# Mutating a minibinder against an LRAT domain-containing protein

The target is an LRAT domain-containing protein from Ostreidae, or possibly one domain of it.

Target sequence: MINTFLLTIGCVVVLLSGQTSAWLLEKSHSQCHGGKPYYFGTTDLLCKLGRRSVRAPSRFSLGLSHGWILFDGEYFEWGVSGDSYHYGSTLTDADHCKTVRESQPAGYSQLDRACIEKCARSYKGRYGAYHLLTNNCHDFANRISEVLCNHTQCPGWCH

Starting binder sequence: NYSDAEVSAIVSAILKADAEAIVNNFSGDERSSLQELLLKRVDEYSEYLSDEDYNYLVDKLQS

In silico complex, binder last:
Amino acid sequence: MINTFLLTIGCVVVLLSGQTSAWLLEKSHSQCHGGKPYYFGTTDLLCKLGRRSVRAPSRFSLGLSHGWILFDGEYFEWGVSGDSYHYGSTLTDADHCKTVRESQPAGYSQLDRACIEKCARSYKGRYGAYHLLTNNCHDFANRISEVLCNHTQCPGWCH
Amino acid sequence: NYSDAEVSAIVSAILKADAEAIVNNFSGDERSSLQELLLKRVDEYSEYLSDEDYNYLVDKLQS
């Protein structure tokens, strides 16, 4: 029960904030030129767990956040309800939980939202089941960023 | 709905992973600054932590 429940929570290993962890950030941004911008963002994880938090969430927070990507007018999330993906014009729980979109684009992409929709649908097949520490919502967001940044054609696993 | 035990397990797992990441990937003044910041977060979330997990995190982050 606890393990299944932890699998439904889309969050954990957060990129550290403050002065840069350049090795992680540089990897995410090194090759993304041209096209449409994409952004990292976060939702307050305690709020998604039905608890209150007074802190705005951050991907780099030394706190609790649910990570996602905004690209081409859509939000892309994974681990919303277990091994489930979500994409669309609205974020889950945004009607009652604090969300923060990072002010600067994480990069730019020549792909389109249809490609990333395919990636979201194919994600579990490629990377396996949700895991709080090794395959969580932030892992999804980082891997989608890698797709957006490093490809000019939709990768074959995104079908 | 999430129980208090489920929330505590999640909060503890996340904060422990953050503490481990700081200790393993940073050094010097940058590590010290991140440890201080995470200690503030541990205090902010302390109502969701057992005494055992709280003490573990504090000890880890003051090393």
């Amino acid at each position: 029960m606890i393990n299944t429940f932890l699998l439904t929570i889309g969050c954990v290993v957060v990129l550290l904030s403050g002065q840069t962890s350049a090795w992680l950030l540089e990897k995410s941004h090194s090759q993304c030129h041209g096209g449409k911008p994409y952004y990292f963002g976060t939702t307050d994880l305690l709020c998604k767990l039905g608890r209150r938090s007074v802190r705005a969430p951050s991907r780099f927070s030394l706190g609790l956040s649910h990570g996602w990507i905004l690209f081409d007018g859509e939000y892309f999330e994974w681990g919303v309800s277990g091994d489930s993906y979500h994409y669309g014009s609205t974020l889950t729980d945004a009607d009652h939980c604090k969300t923060v979109r990072e002010s600067q684009p994480a990069g730019y992409s020549q792909l389109d939202r249809a490609c990333i929709e395919k990636c979201a649908r194919s994600y579990k097949g490629r990377y396996g089941a949700y895991h709080l520490l090794t395959n969580n919502c932030h892992d999804f967001a980082n891997r989608i960023s890698e797709v957006l940044c490093n490809h000019t054609q939709c990768p074959g696993w995104c079908h | 709905n999430y129980s208090d035990a489920e929330v505590s397990a999640i909060v503890s797992a996340i904060l422990k992973a953050d503490a481990e990441a700081i200790v393993n990937n940073f050094s010097g003044d940058e590590r010290s600054s991140l440890q201080e910041l995470l200690l503030k977060r541990v205090d902010e979330y302390s109502e969701y932590l057992s005494d055992e997990d709280y003490n573990y995190l504090v000890d880890k982050l003051q090393s």

All structures and binding outcomes here are computed predictions, with no experimental measurements behind them.

## Step 1

Would a variant with Q to K at position 35 and R to Q at position 41 be preferred over the starting design?

Prediction: No, the starting design is expected to bind better and remains the template, the best design so far. On binder helix 2, R41 lies against target L62 and R55. Glutamine keeps L62 but leaves R55, and the binder shifts, so relieving that like-charge pairing brings no net gain. Position 35 has no stable contact either way, and the mutations' effects cannot be separated.

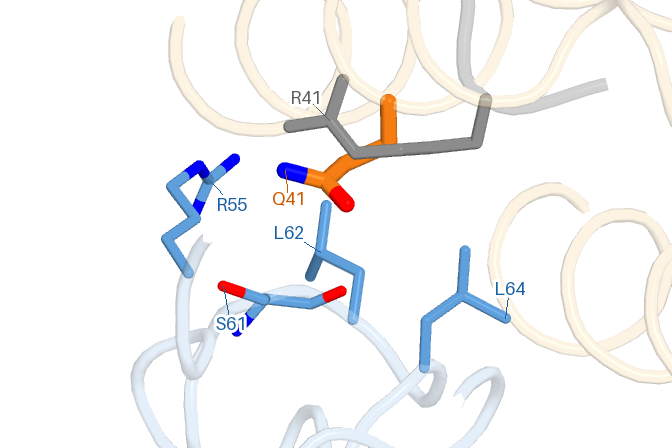
R to Q at position 41 near target R55, S61, L62 and L64, with the old side chain gray, the new one orange and target residues blue. In every panel, a dashed line is a polar contact in that particular model; the text follows the consensus of the predictions, so the two can differ.

## Step 2

With V to Y at position 11 and F to Y at position 26, does predicted binding drop?

Prediction: Yes, it drops sharply. Binder V11, on helix 1, rests against target L64, while loop residue F26 has no regular partner. The variant cannot be placed reliably, so crowding by the bulky tyrosine at 11 is only a guess.

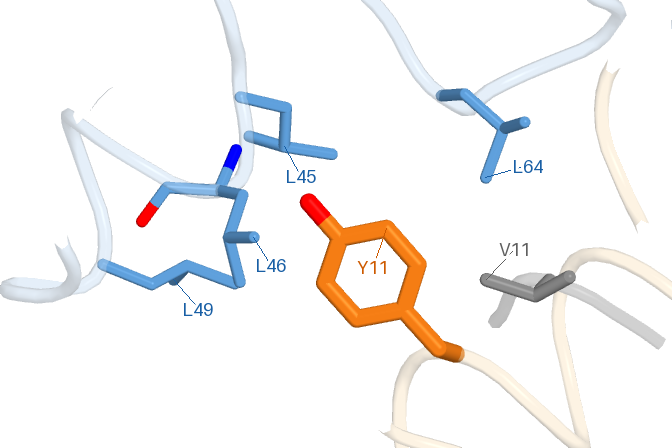
V to Y at position 11, with target L45, L46, L49 and L64.

## Step 3

Had the binder carried I to L at position 10, would it hold the target more firmly?

Prediction: No, it is expected to hold less firmly. Binder I10, on helix 1, meets target I9 and L49, whereas leucine yields no trustworthy pose. Both side chains are hydrophobic and equal in size, which suggests that their branching matters.

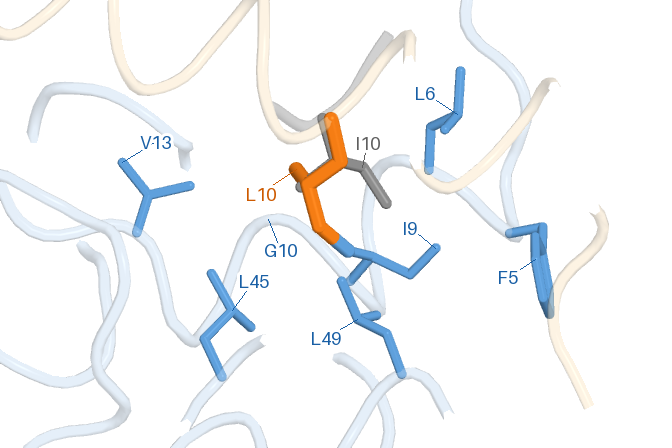
I to L at position 10, with target residues including I9, L45 and L49.

## Step 4

Is the binder worse than the template after A to L at position 21?

Prediction: No, modelled binding is about the same, and the template stays. Binder A21, on helix 1, only grazes target L16. Leucine reaches target L16, T20 and L24 in a shifted pose, but the added contact brings no evident benefit.

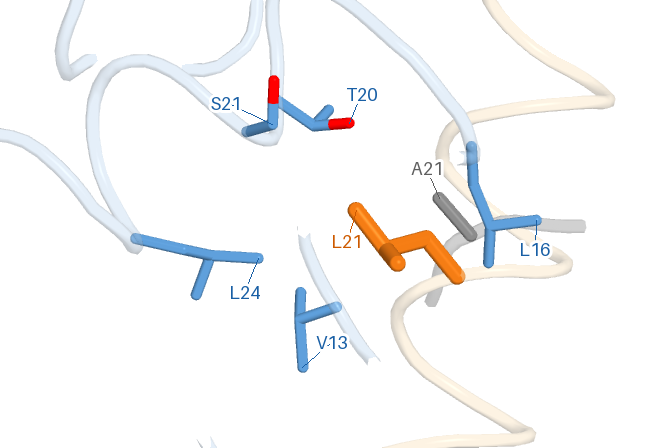
A to L at position 21, with target residues including L16, T20 and L24.

## Step 5

Does S to Q at position 63 hurt or help predicted binding?

Prediction: It helps, and this variant becomes the template. The binder's last residue has no lasting target contact as either serine or glutamine, so the contacts do not explain the gain.

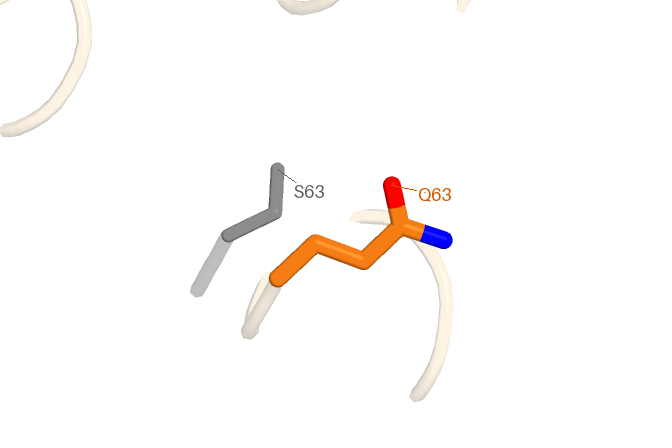
S to Q at position 63, with no target residue near enough to draw.

## Step 6

Do L to W at position 38 and Y to V at position 45 make this a weaker binder?

Prediction: Yes, it is computed to be weaker. On binder helix 2, L38 touches target L62, a contact tryptophan loses. Binder Y45 covers target L46, G63 and L64 and hydrogen bonds to the L64 backbone, while the small valine keeps only the packing against L64. Either loss could be responsible.

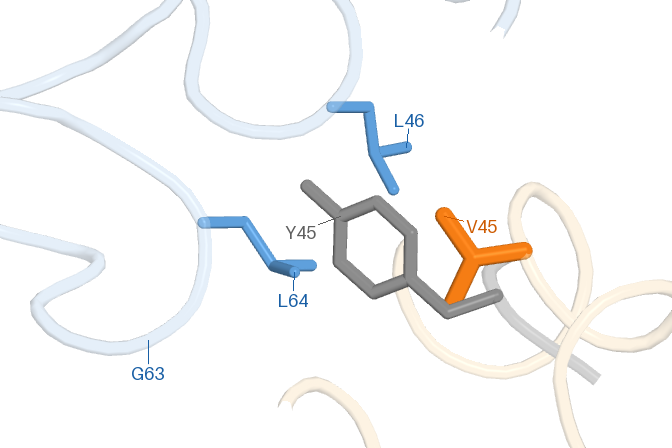
Y to V at position 45, with target L46, G63 and L64.

## Step 7

Would a variant with R to V at position 41 be preferred over the template?

Prediction: No, the template is expected to bind far better. Despite the nearby charge of target R55, binder R41 lies against target L62 and hydrogen bonds to the backbone of target S61. Valine's side chain cannot make that bond, a possible cause, though the variant has no dependable pose to inspect.

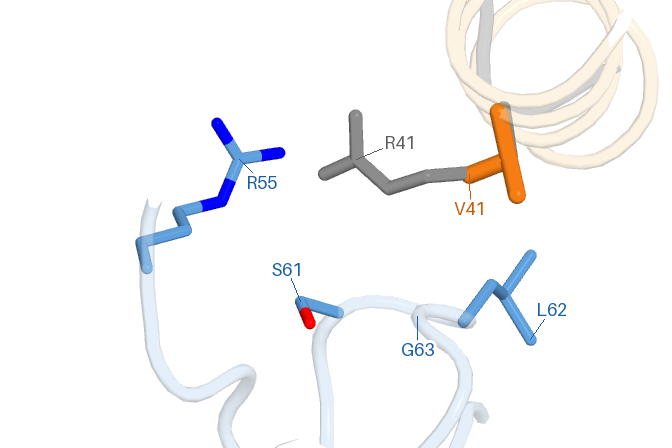
R to V at position 41, laid onto the earlier design's pose, with target R55, S61, L62 and G63.

## Step 8

With L to F at position 15 and R to Q at position 41, does predicted binding drop?

Prediction: Yes, steeply. Binder F15, on helix 1, gains contact with target L64, and Q41 bonds to the target backbone at G63 instead of S61. However, the binder moves, and its Y45 and Y48 lose their hydrogen bonds to the target backbone at L64 and R52. Those losses may outweigh the local gains.

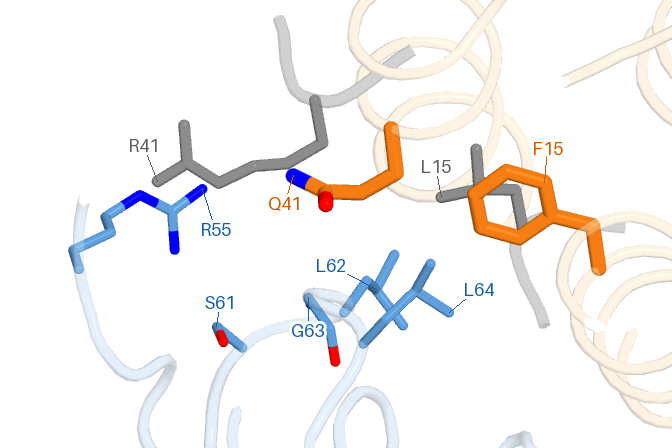
R to Q at position 41 and L to F at position 15, with target R55, S61, L62, G63 and L64.

## Step 9

Had the binder carried I to V at position 22, E to R at position 30 and L to E at position 38, would it hold on more firmly?

Prediction: No, a looser hold is expected. Binder L38 loses its packing against target L62, I22 loses a glancing touch there, and position 30 has no steady partner either way. The pose shifts, breaking binder R41's bond to target S61. Glutamate plausibly suits a leucine neighbour poorly, although no mutation is isolated.

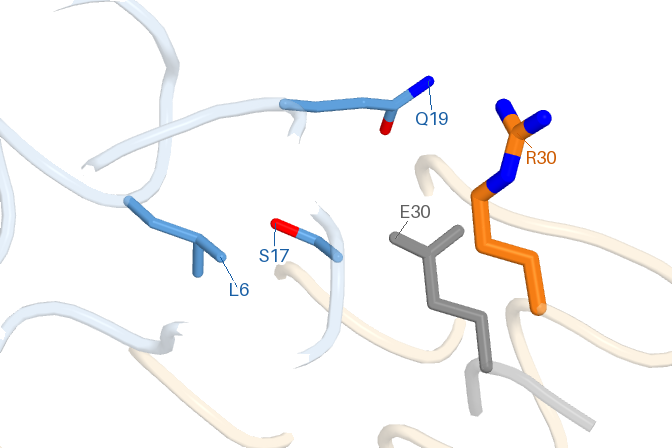
E to R at position 30, with target L6, S17 and Q19.

## Step 10

Is the binder worse than the template after D to K at position 18, R to V at position 41 and D to K at position 51?

Prediction: No, it is predicted to bind better, and all three mutations enter the template. On binder helix 1, D18 only brushes target C11 and L62, while lysine's longer chain settles against L62. Binder V41 also meets L62, without placing a positive charge beside target R55. In the shifted pose, binder L15 reaches target L64. Position 51, on helix 3, has no stable contact.

Valine at 41 alone fares far worse in step 7, so its effect depends on the accompanying mutations. Perhaps K18 replaces the support that arginine gives this target loop.

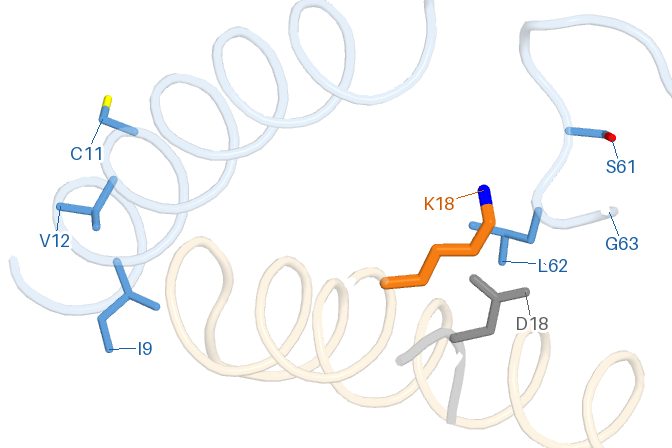
D to K at position 18, with target residues including C11, S61 and L62.

## Step 11

Do K to E at position 18 and A to Y at position 21 hurt or help predicted binding?

Prediction: They hurt badly. Binder residue 18 moves from target L62 to V12, binder L15 loses target L64, and the new tyrosine finds no consistent partner. Losing lysine's contact with the target loop is a plausible cause, but the tyrosine may contribute.

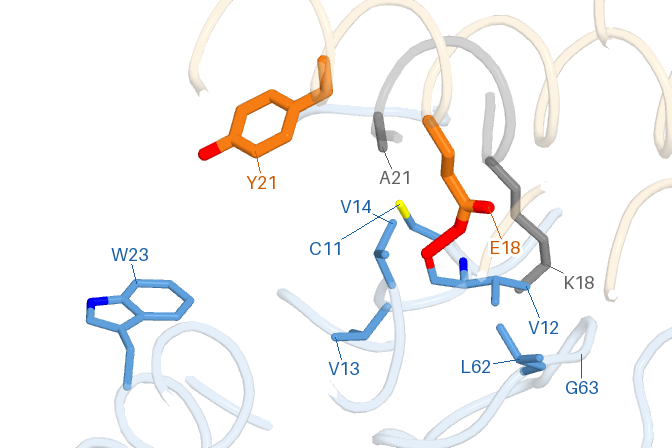
K to E at position 18 and A to Y at position 21, with target residues including V12, W23 and L62.

## Step 12

Does K to Q at position 18 make this a weaker binder?

Prediction: Yes, weaker binding is expected. Glutamine merely skims target V13 and L62, and new contacts by binder F26 and Y45 do not compensate. This single mutation supports a role for lysine itself, perhaps through its reach, its charge or both.

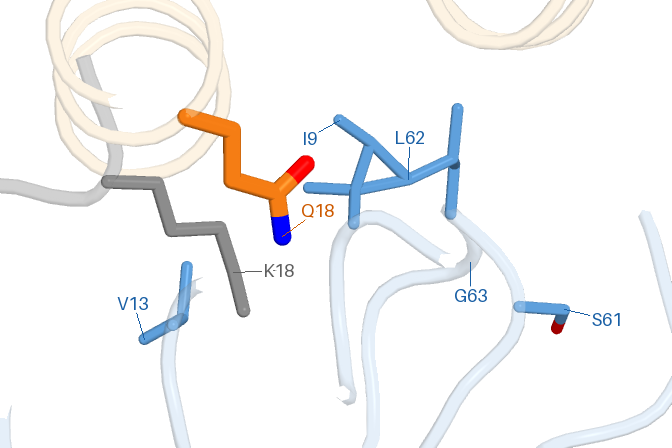
K to Q at position 18, with target residues including V13, S61 and L62.

## Step 13

Would a variant with V to I at position 7 be preferred over the template?

Prediction: No, the template is modelled as the better binder. Either side chain on helix 1 contacts target L49 and R51, but with isoleucine the pose shifts and binder S3 loses its backbone hydrogen bond to R51. The extra bulk may displace the binder's N-terminal loop.

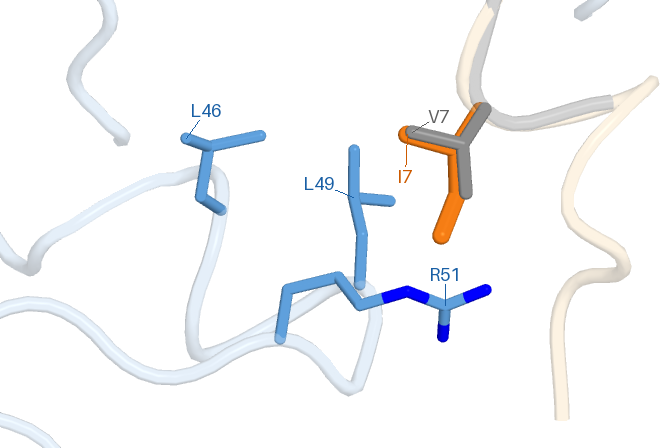
V to I at position 7, the old binder laid onto the new pose, with target L46, L49 and R51.

## Step 14

With Y to W at position 45, does predicted binding drop?

Prediction: Yes, by a large margin. Tryptophan still meets target L46 and L64 but loses G63 and the hydrogen bond to the L64 backbone. Binder L15 also leaves target L64. The larger ring apparently cannot reproduce tyrosine's fit and bonding geometry.

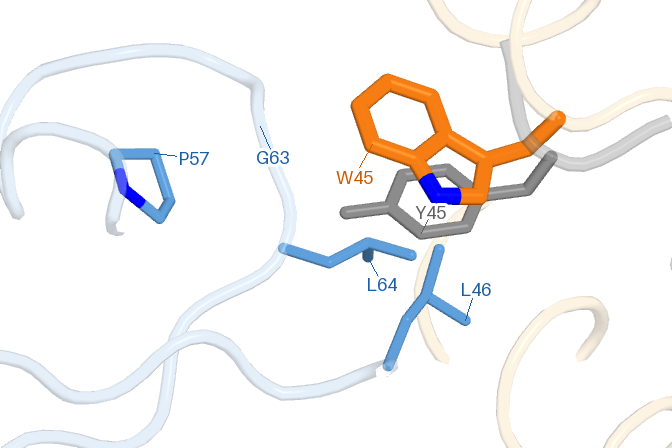
Y to W at position 45, with target L46, P57, G63 and L64.

## Step 15

Had the binder carried Y to L at position 2 and Y to F at position 45, would it hold on more firmly?

Prediction: No, its computed hold is weaker. In the binder's N-terminal loop, L2 preserves the contact with target L49 and the backbone bond to target R51. Binder F45 loses target G63 and the bond to the L64 backbone. The missing hydroxyl at 45 is the likelier cause, and new hydrogen bonds from binder K18 to the target backbone at W23 and G63 do not make up the difference.

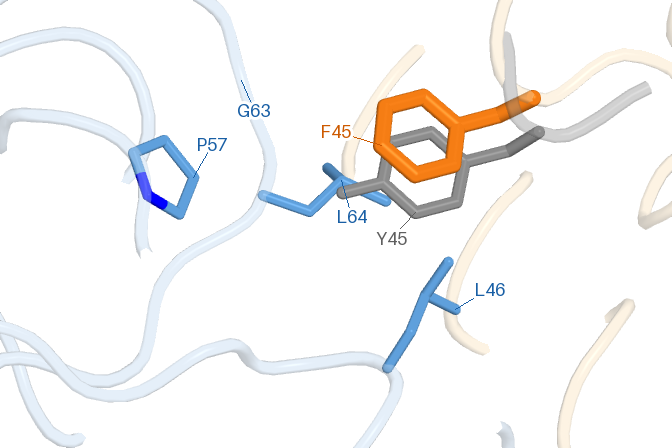
Y to F at position 45, with target L46, P57, G63 and L64.

## Step 16

Is the binder worse than the template after A to L at position 21, S to D at position 27 and L to Y at position 37?

Prediction: No, predicted binding is about equal, and the template is kept. On binder helix 2, L37 scarcely reaches target L62, whereas tyrosine lies against S61 and L62 and bonds to the L62 backbone. Binder positions 21 and 27 have no stable contacts before or after. Again, added contact brings no net advantage.

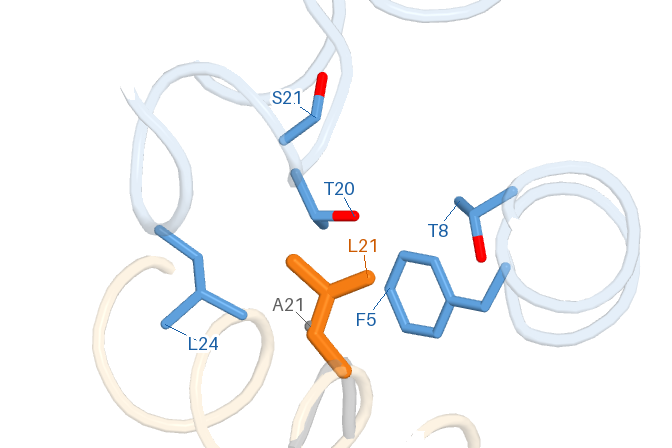
A to L at position 21, the old binder laid onto the new pose, with target residues including T20, S21 and L24.

## Step 17

Do I to L at position 14, L to N at position 15 and A to F at position 17 hurt or help predicted binding?

Prediction: They hurt greatly. On binder helix 1, I14 meets target L64 and L132, L15 meets target L64, and A17 lightly touches target L133. Altered branching, a polar amide or a bulky ring could each upset this hydrophobic fit, but the variant's placement is too uncertain to tell.

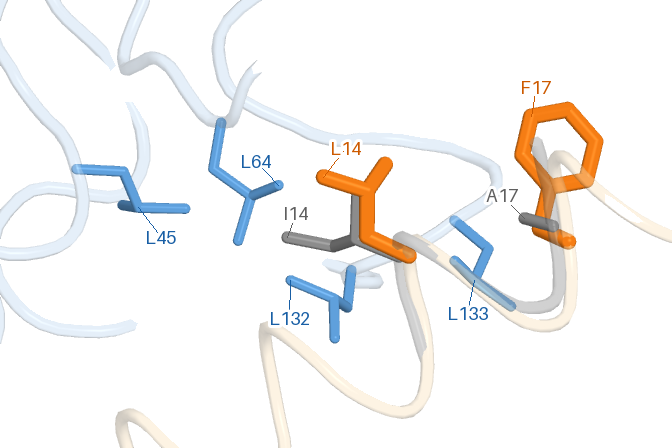
I to L at position 14 and A to F at position 17, laid onto the earlier design's pose, with target L45, L64, L132 and L133.

## Step 18

Do L to E at position 37 and Q to R at position 62 make this a weaker binder?

Prediction: No, it is expected to be stronger and becomes the template. Binder E37 rests against target L62, presumably through its methylene groups, where leucine makes only marginal contact. Binder A21 gains target L16, while binder position 62, on helix 3, has no steady contact either way. Neither mutation can be credited alone.

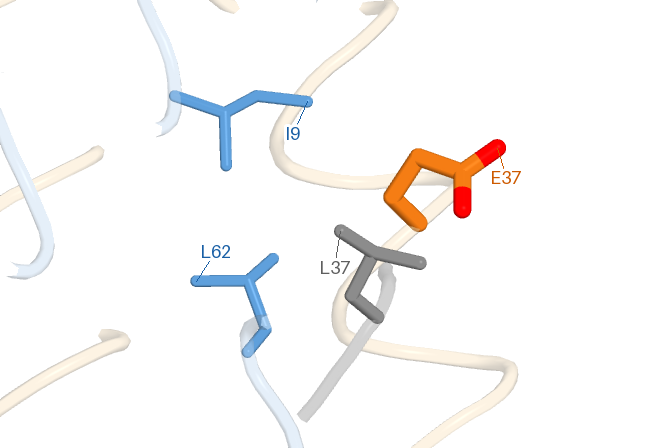
L to E at position 37, with target I9 and L62.

## What this target wants from a binder

The best design comes from step 18 and is predicted to bind far better than the start. It combines D to K at positions 18 and 51, L to E at 37, R to V at 41, Q to R at 62 and S to Q at 63.

Final binder sequence: NYSDAEVSAIVSAILKAKAEAIVNNFSGDERSSLQEELLKVVDEYSEYLSKEDYNYLVDKLRQ

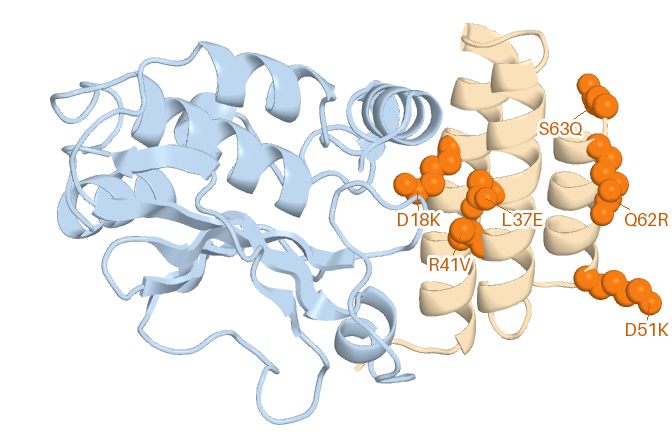
The final complex, with the target pale blue, the binder pale orange and side chains that differ from the start as orange spheres.

The predictions favor an aliphatic face on binder helix 1, with V7, I10, V11, I14 and L15 covering target L46, L49, L64 and L132. Binder K18, E37, L38 and V41 gather around target L62, with lysine preferred at 18 and valine at 41 favored only alongside the lysines at 18 and 51.

At binder position 45 they favor tyrosine, which combines ring packing with a hydrogen bond to the target's L64 backbone. The modelled interface also has backbone bonds from binder Y2 and S3 to target R51, and salt bridges from binder D4 and E44 to target R51 and R52, respectively.

The predictions argue against replacing binder Y45 or K18, making even conservative swaps at 7 or 10 and, less certainly, disturbing 11, 14, 15 or 38. Extra contacts alone are no assurance of better predicted binding.